The target is a PhzF family phenazine biosynthesis protein from Pseudomonadota.

Target sequence: MYPVPEALLKGLSIPPKEVLVNQQAYVAVYESEQEIYALASVSEQLKTLGPHDVVVTAPGHSHDFVSRYFWPANGGDEDPVTGSIHAALAPLWAERLGKRELVAFQASQRGGLLYCSVEADHVFVSGQAVQYLEGIIEVPGGG

Starting nanobody, numbered sequentially along the chain: EVQLVESGGGVVQPGGSLRLSCVASRITYDLDYMAWYRQTPGNQRDWLATIASDGKTYYADSVKGRFTVSRDNAKNTVYLQMNSLRPEDTALYYCRDGLYQYWGQGTLVTVSS

All structures and binding outcomes described here are computed predictions, not measurements.

## Design 1: Y33F and G98V

The binder's Y33, in CDR1, hydrogen-bonds to the backbone of target L9 and L12 and rests against L9 and P15. G98, in CDR3, only grazes L9 and P15.

In summary, Y33F with G98V sends predicted binding sharply downward. The variant cannot be placed reliably on the target. It gives up a hydroxyl and adds bulk where there was no side chain, and either could be responsible. The starting sequence remains the working design.

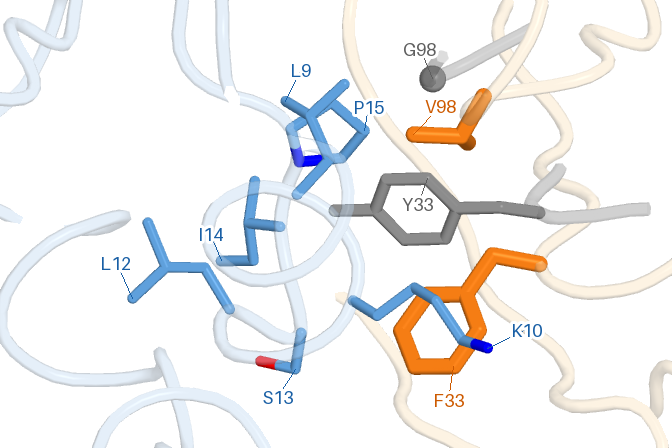
Y33F and G98V near target L9, L12 and P15, with old side chains in gray, new ones in orange and target residues in blue. Here and below, any dashes link polar atoms that lie close in one sampled model; the text goes by what most predictions agree on, which may be fewer bonds.

## Design 2: Y33F and S53E

Y33F again removes the hydroxyl from the ring beside target L9 and L12. S53, in CDR2, lightly brushes target K10.

The predicted call on this pair is better. F33 gives up the backbone hydrogen bonds and leans on K10, whose long hydrocarbon stem can suit a nonpolar ring. E53 makes little contact but puts a negative charge near that lysine, which may help. Elsewhere, binder L99 reaches target E6, and binder D32 comes near the like charge of E6.

Both replacements enter the working design. Since Y33F is acceptable here, G98V becomes the likelier problem in design 1.

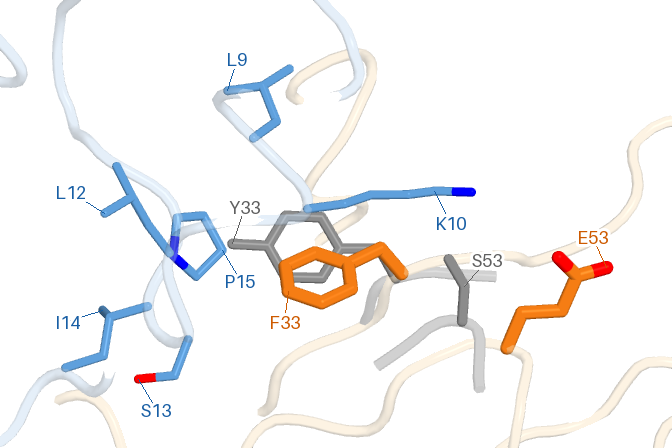
Y33F and S53E with target L9, K10, L12 and P15.

## Design 3: D32R and L99I

D32, in CDR1, forms a salt bridge with target K10 but lies close to the negative E6. L99, in CDR3, touches E6, L9 and K10, all in a target helix.

I'd call D32R with L99I a predicted winner for binding the target. R32 reverses the charge relationships, pairing with E6 while sitting near the positive K10. I99 keeps E6 and L9 but lets go of K10.

In this model binder E53 forms a salt bridge with K10, so each of these target charges now has an opposite partner. That may explain the gain, though isoleucine's shape could also contribute. Both replacements join the working design.

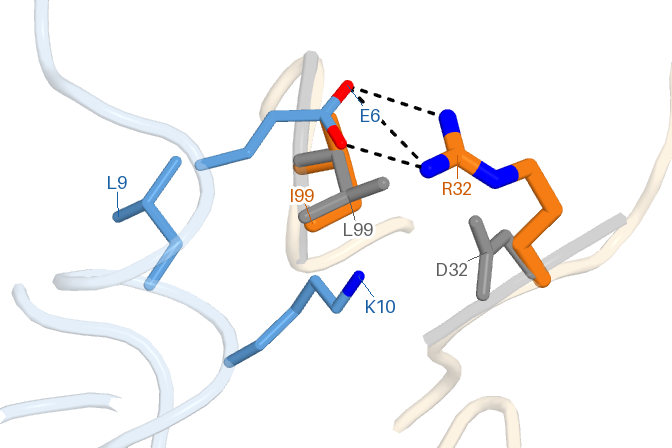
D32R and L99I with target E6, L9 and K10.

## Design 4: F33E and R96E

F33 lies against target K10. R96, in CDR3, hydrogen-bonds to the backbone of target P15 and P16 and presses on P15.

The thing to know about this pair is that it is predicted to weaken the interaction greatly. No dependable binding arrangement emerges. Proline has no backbone NH, so these hydrogen bonds need a donor for its carbonyl oxygen, a role arginine can fill and charged glutamate cannot. Losing the ring at 33 may add to the damage. Neither replacement is kept.

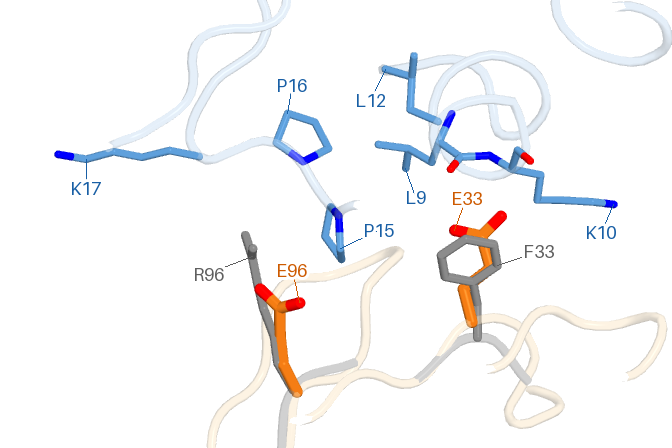
F33E and R96E near target K10, P15 and P16, overlaid on the working design's pose.

## Design 5: R32D and G98V

R32 pairs with target E6 and lies near K10, while G98 skims L9 and P15.

Following R32D and G98V, the modelled complex is less stable. D32 regains its bridge to K10 and its unfavorable closeness to E6. V98 makes fuller contact with L9 and P15, but binder A35 loses P15, T50 no longer rests on S13, and R96 loses its hydrogen bond to P15.

Valine may be wedging the target loop away from these partners, although the charge reversal could share the blame. The working design stands.

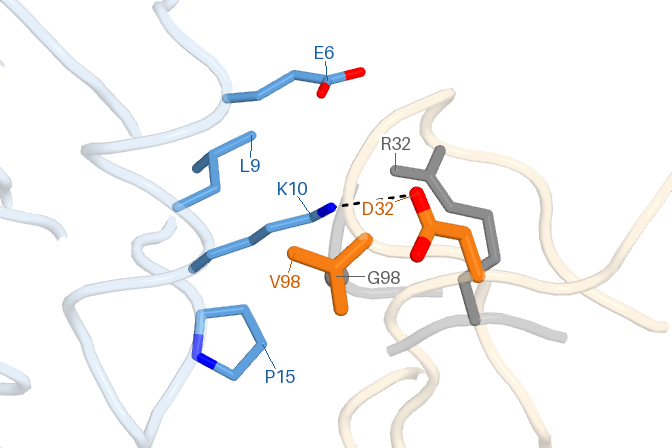
R32D and G98V with target E6, L9, K10 and P15.

## Design 6: F33S and E53L

Both original residues engage target K10, F33 through its ring and E53 through a salt bridge.

The F33S/E53L mutant is expected to bind far less avidly than the working design. S33 touches P15, and L53 spreads over E6, L9 and K10. In the binder's framework, Y37 gains a hydrogen bond to target E35, and R45 bridges to E31 as Q44 stops resting on it. Binder Y58 loses target A40.

The new contacts apparently cannot make up for the ring and the charge pair around K10. Both replacements are dropped.

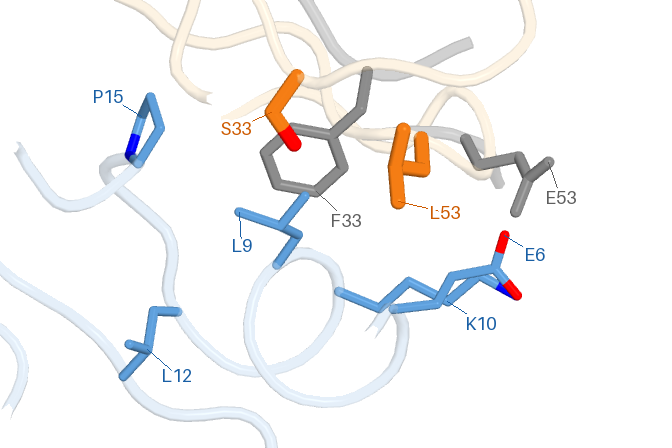
F33S and E53L with target E6, L9, K10 and P15.

## Design 7: Y58H and R96S

Y58, in CDR2, lies against target loop residues S13 and A40. R96 holds the backbone at P15 and P16.

In summary, the predicted direction for Y58H with R96S is steeply downward. The prediction settles on no convincing complex. Serine can donate a hydrogen bond but is probably too short to stand in for arginine, and histidine offers a smaller ring than tyrosine. The working design is unchanged.

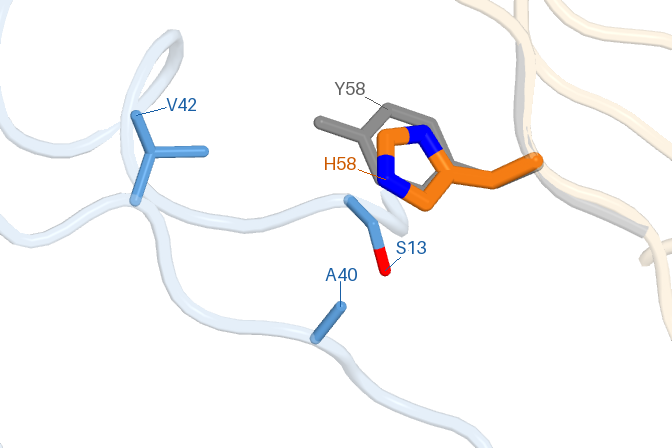
Y58H near target S13, A40 and V42, overlaid on the working design's pose.

## Design 8: F33Y and R96Y

F33Y returns a hydroxyl to the ring beside target K10. R96Y puts an aromatic residue in place of the arginine bonded to target P15 and P16.

The computed call here is far worse. The binder sits differently, and neither tyrosine keeps a consistent hold on the target. Binder R32 loses its bridge to E6, and Q44 no longer rests on E31. Because the starting design accommodates Y33, losing R96 is the likelier cause. Neither replacement is carried forward.

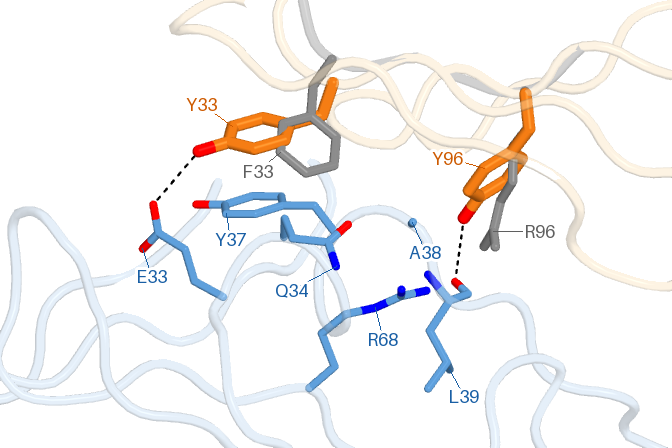
F33Y and R96Y with target Q34, Y37, A38 and L39, the earlier binder superimposed on the variant's pose.

## Design 9: T50S and G98Q

T50, in CDR2, hydrogen-bonds to the backbone of target S13 and nestles against that residue. G98 has only glancing contact with L9 and P15.

I'd call this pair a predicted loser for binding the target. The binder moves, with Q98 meeting L9 and F33 reaching E6 and L9. S50 has no lasting contact, binder R32 loses its bridge to E6, and A35 leaves P15.

Serine keeps threonine's hydroxyl, so the lost hydrogen bond may reflect the missing methyl group or displacement by Q98. The working design keeps T50 and G98.

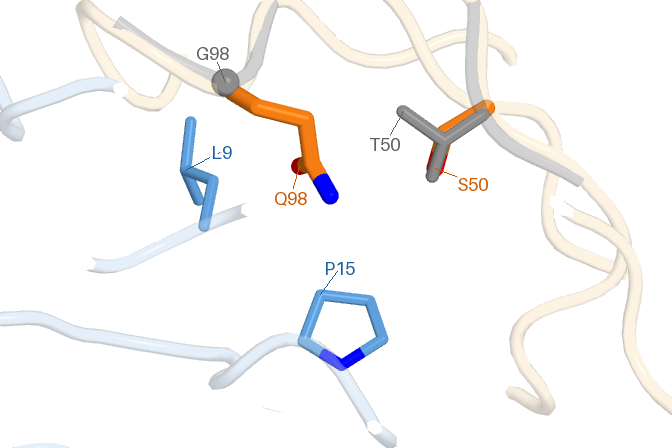
T50S and G98Q with target L9 and P15, the earlier binder superimposed on the variant's pose.

## Design 10: Y58R and R96E

Y58 covers target S13 and A40, and R96 donates hydrogen bonds to the backbone at P15 and P16.

The point to take from this pair is that it greatly weakens the predicted interaction. No trustworthy complex is found. As in design 4, glutamate cannot serve those carbonyls, and arginine at 58 may be a poor substitute for a flat ring against small, uncharged residues. Both replacements are set aside.

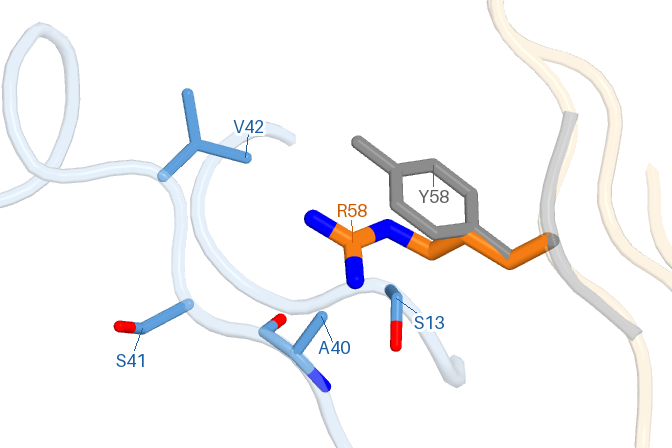
Y58R near target S13, A40 and V42, overlaid on the working design's pose.

## Design 11: Y58Q and I99V

Y58Q removes the ring against target S13 and A40. I99V trims one carbon from the side chain touching target E6 and L9.

Following these replacements, the complex is predicted to be much less stable. The binder's position becomes uncertain even with R96 intact. Y58Q is the larger chemical change, which suggests that the ring matters, but a cost from I99V cannot be excluded. The working design stays as it is.

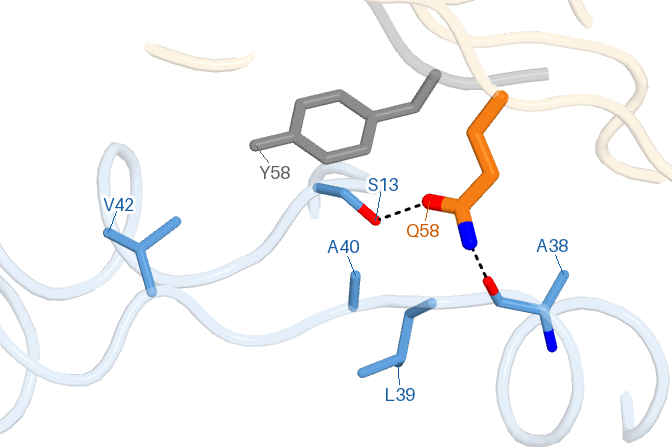
Y58Q with target S13, A40 and V42.

## Design 12: T50V and G98A

T50 bonds to the backbone of target S13, and G98 sits at the edge of contact with L9 and P15.

This mutant should, by prediction, bind far less avidly than the working design. It has no well-defined placement on the target. Valine mimics threonine's shape but lacks the hydroxyl needed for that bond. Alanine adds just a methyl group, yet could restrict the CDR3 backbone. Neither is adopted.

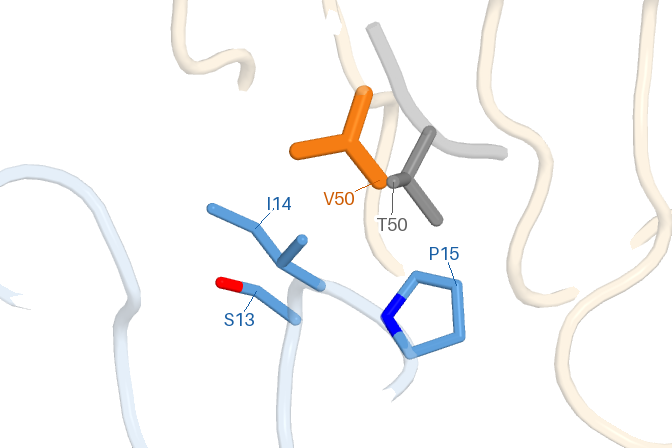
T50V with target S13, I14 and P15.

## Design 13: T50H and G98L

Both side chains grow, at T50 against target S13 and at G98 near L9 and P15.

In summary, T50H with G98L moves predicted binding downward. The binder repositions, with H50 on P15 and L98 on L9 and P15. Binder F33 gains E6 and L9, and Y37 gains K17, but the hydrogen bond from position 50 to S13 disappears. A35 loses P15, and Y58 loses S13.

Added bulk seems to displace existing contacts, though the contacts do not explain why this pair fares less badly than the smaller one in design 12. The working design is retained.

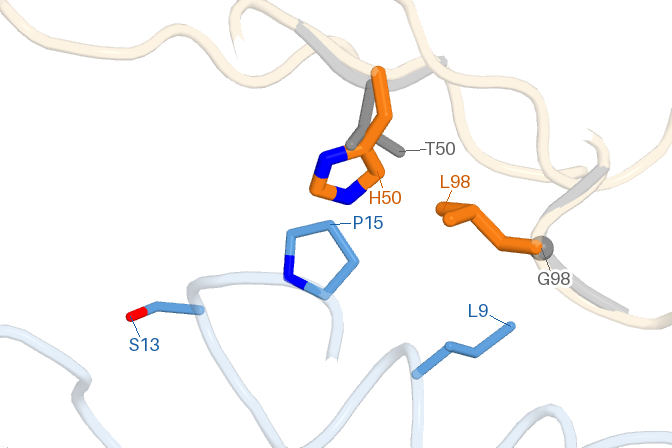
T50H and G98L with target L9, S13 and P15, the earlier binder superimposed on the variant's pose.

## Design 14: F33Y and G98V

F33 rests along target K10, while G98 makes faint contact with L9 and P15.

The predicted call is far worse, with no credible binding arrangement. Valine at 98 has now accompanied a decline with either ring at 33. That makes it a reasonable suspect, although it is never tested alone. Both replacements are discarded.

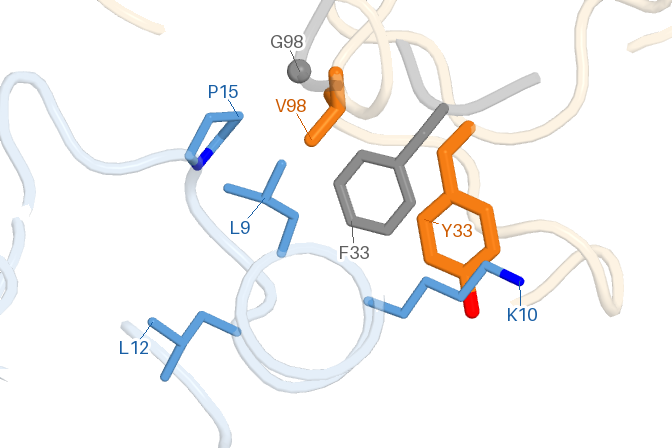
F33Y and G98V with target L9, K10, L12 and P15.

## Design 15: F33H and A35D

These CDR1 replacements alter F33, against target K10, and A35, against target P15.

I'd call the pair a loser for predicted binding, by a wide margin. The model cannot dock the variant with confidence. Aspartate would probably be costly to bury against a nonpolar proline ring, and the more polar histidine may cover the lysine stem less well. The working design keeps F33 and A35.

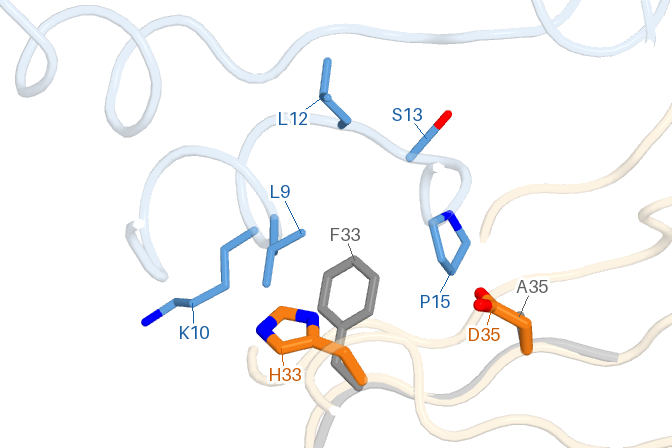
F33H and A35D near target K10 and P15, overlaid on the working design's pose.

## Design 16: R32N and E53Q

R32 forms a salt bridge with target E6, and E53 forms one with K10.

What matters about this pair is that it is expected to weaken the interaction severely. The prediction offers no reliable complex. Both amides can hydrogen-bond, but neither is charged, suggesting that polarity alone is not enough beside this helix. Neither replacement is kept.

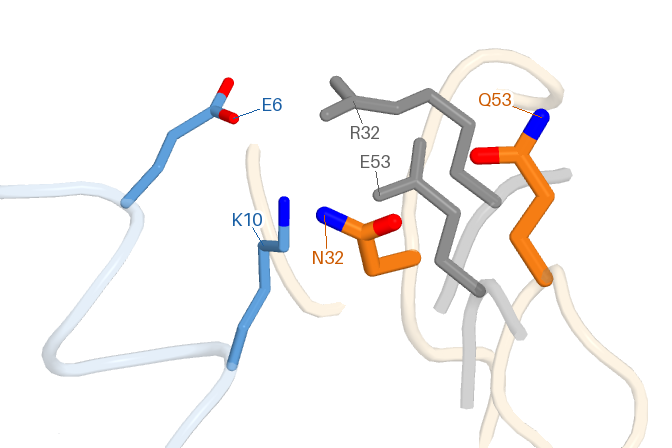
R32N and E53Q near target E6 and K10, overlaid on the working design's pose.

## What the predictions favor

The best overall is design 3, which carries D32R, Y33F, S53E and L99I. It is predicted to bind far better than the starting nanobody, with a confidently modelled interface.

Final sequence: EVQLVESGGGVVQPGGSLRLSCVASRITYDLRFMAWYRQTPGNQRDWLATIAEDGKTYYADSVKGRFTVSRDNAKNTVYLQMNSLRPEDTALYYCRDGIYQYWGQGTLVTVSS

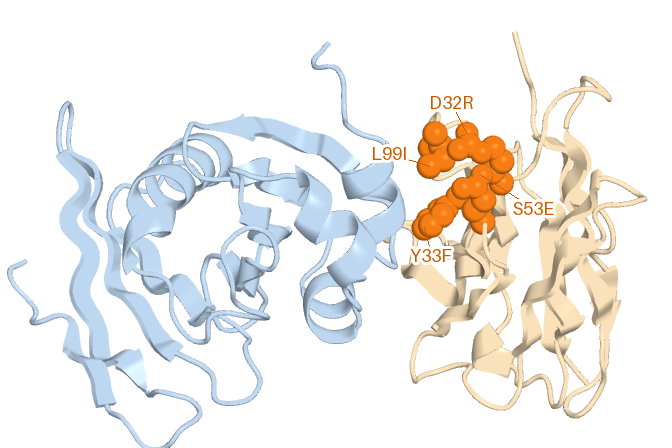
The whole final complex, with the target in pale blue, the binder in pale orange and side chains that differ from the start as orange spheres.

Because replacements come in pairs, the preferences at individual positions are inferences. At the target's helix, the predictions favor complementary charges: binder R32 for E6 and E53 for K10. Nonpolar side chains complete this patch, with F33 along K10 and I99 against E6 and L9.

Along the target loop from S13 to P16, they favor a long hydrogen-bond donor, R96, for the proline carbonyls, and T50 with its hydroxyl for the S13 backbone. Small, nonpolar A35 fits against P15, and aromatic Y58 spans S13 and A40. In the binder's framework, W47 rests on target I14 and Q44 bonds to the backbone of E31, though neither is varied.

The predictions argue against replacing R96, T50 or Y58, neutralizing the charges at 32 and 53 together, or putting polar residues at 33 or 35. They also favor leaving glycine at 98, where larger side chains can add contacts but consistently accompany weaker predicted binding.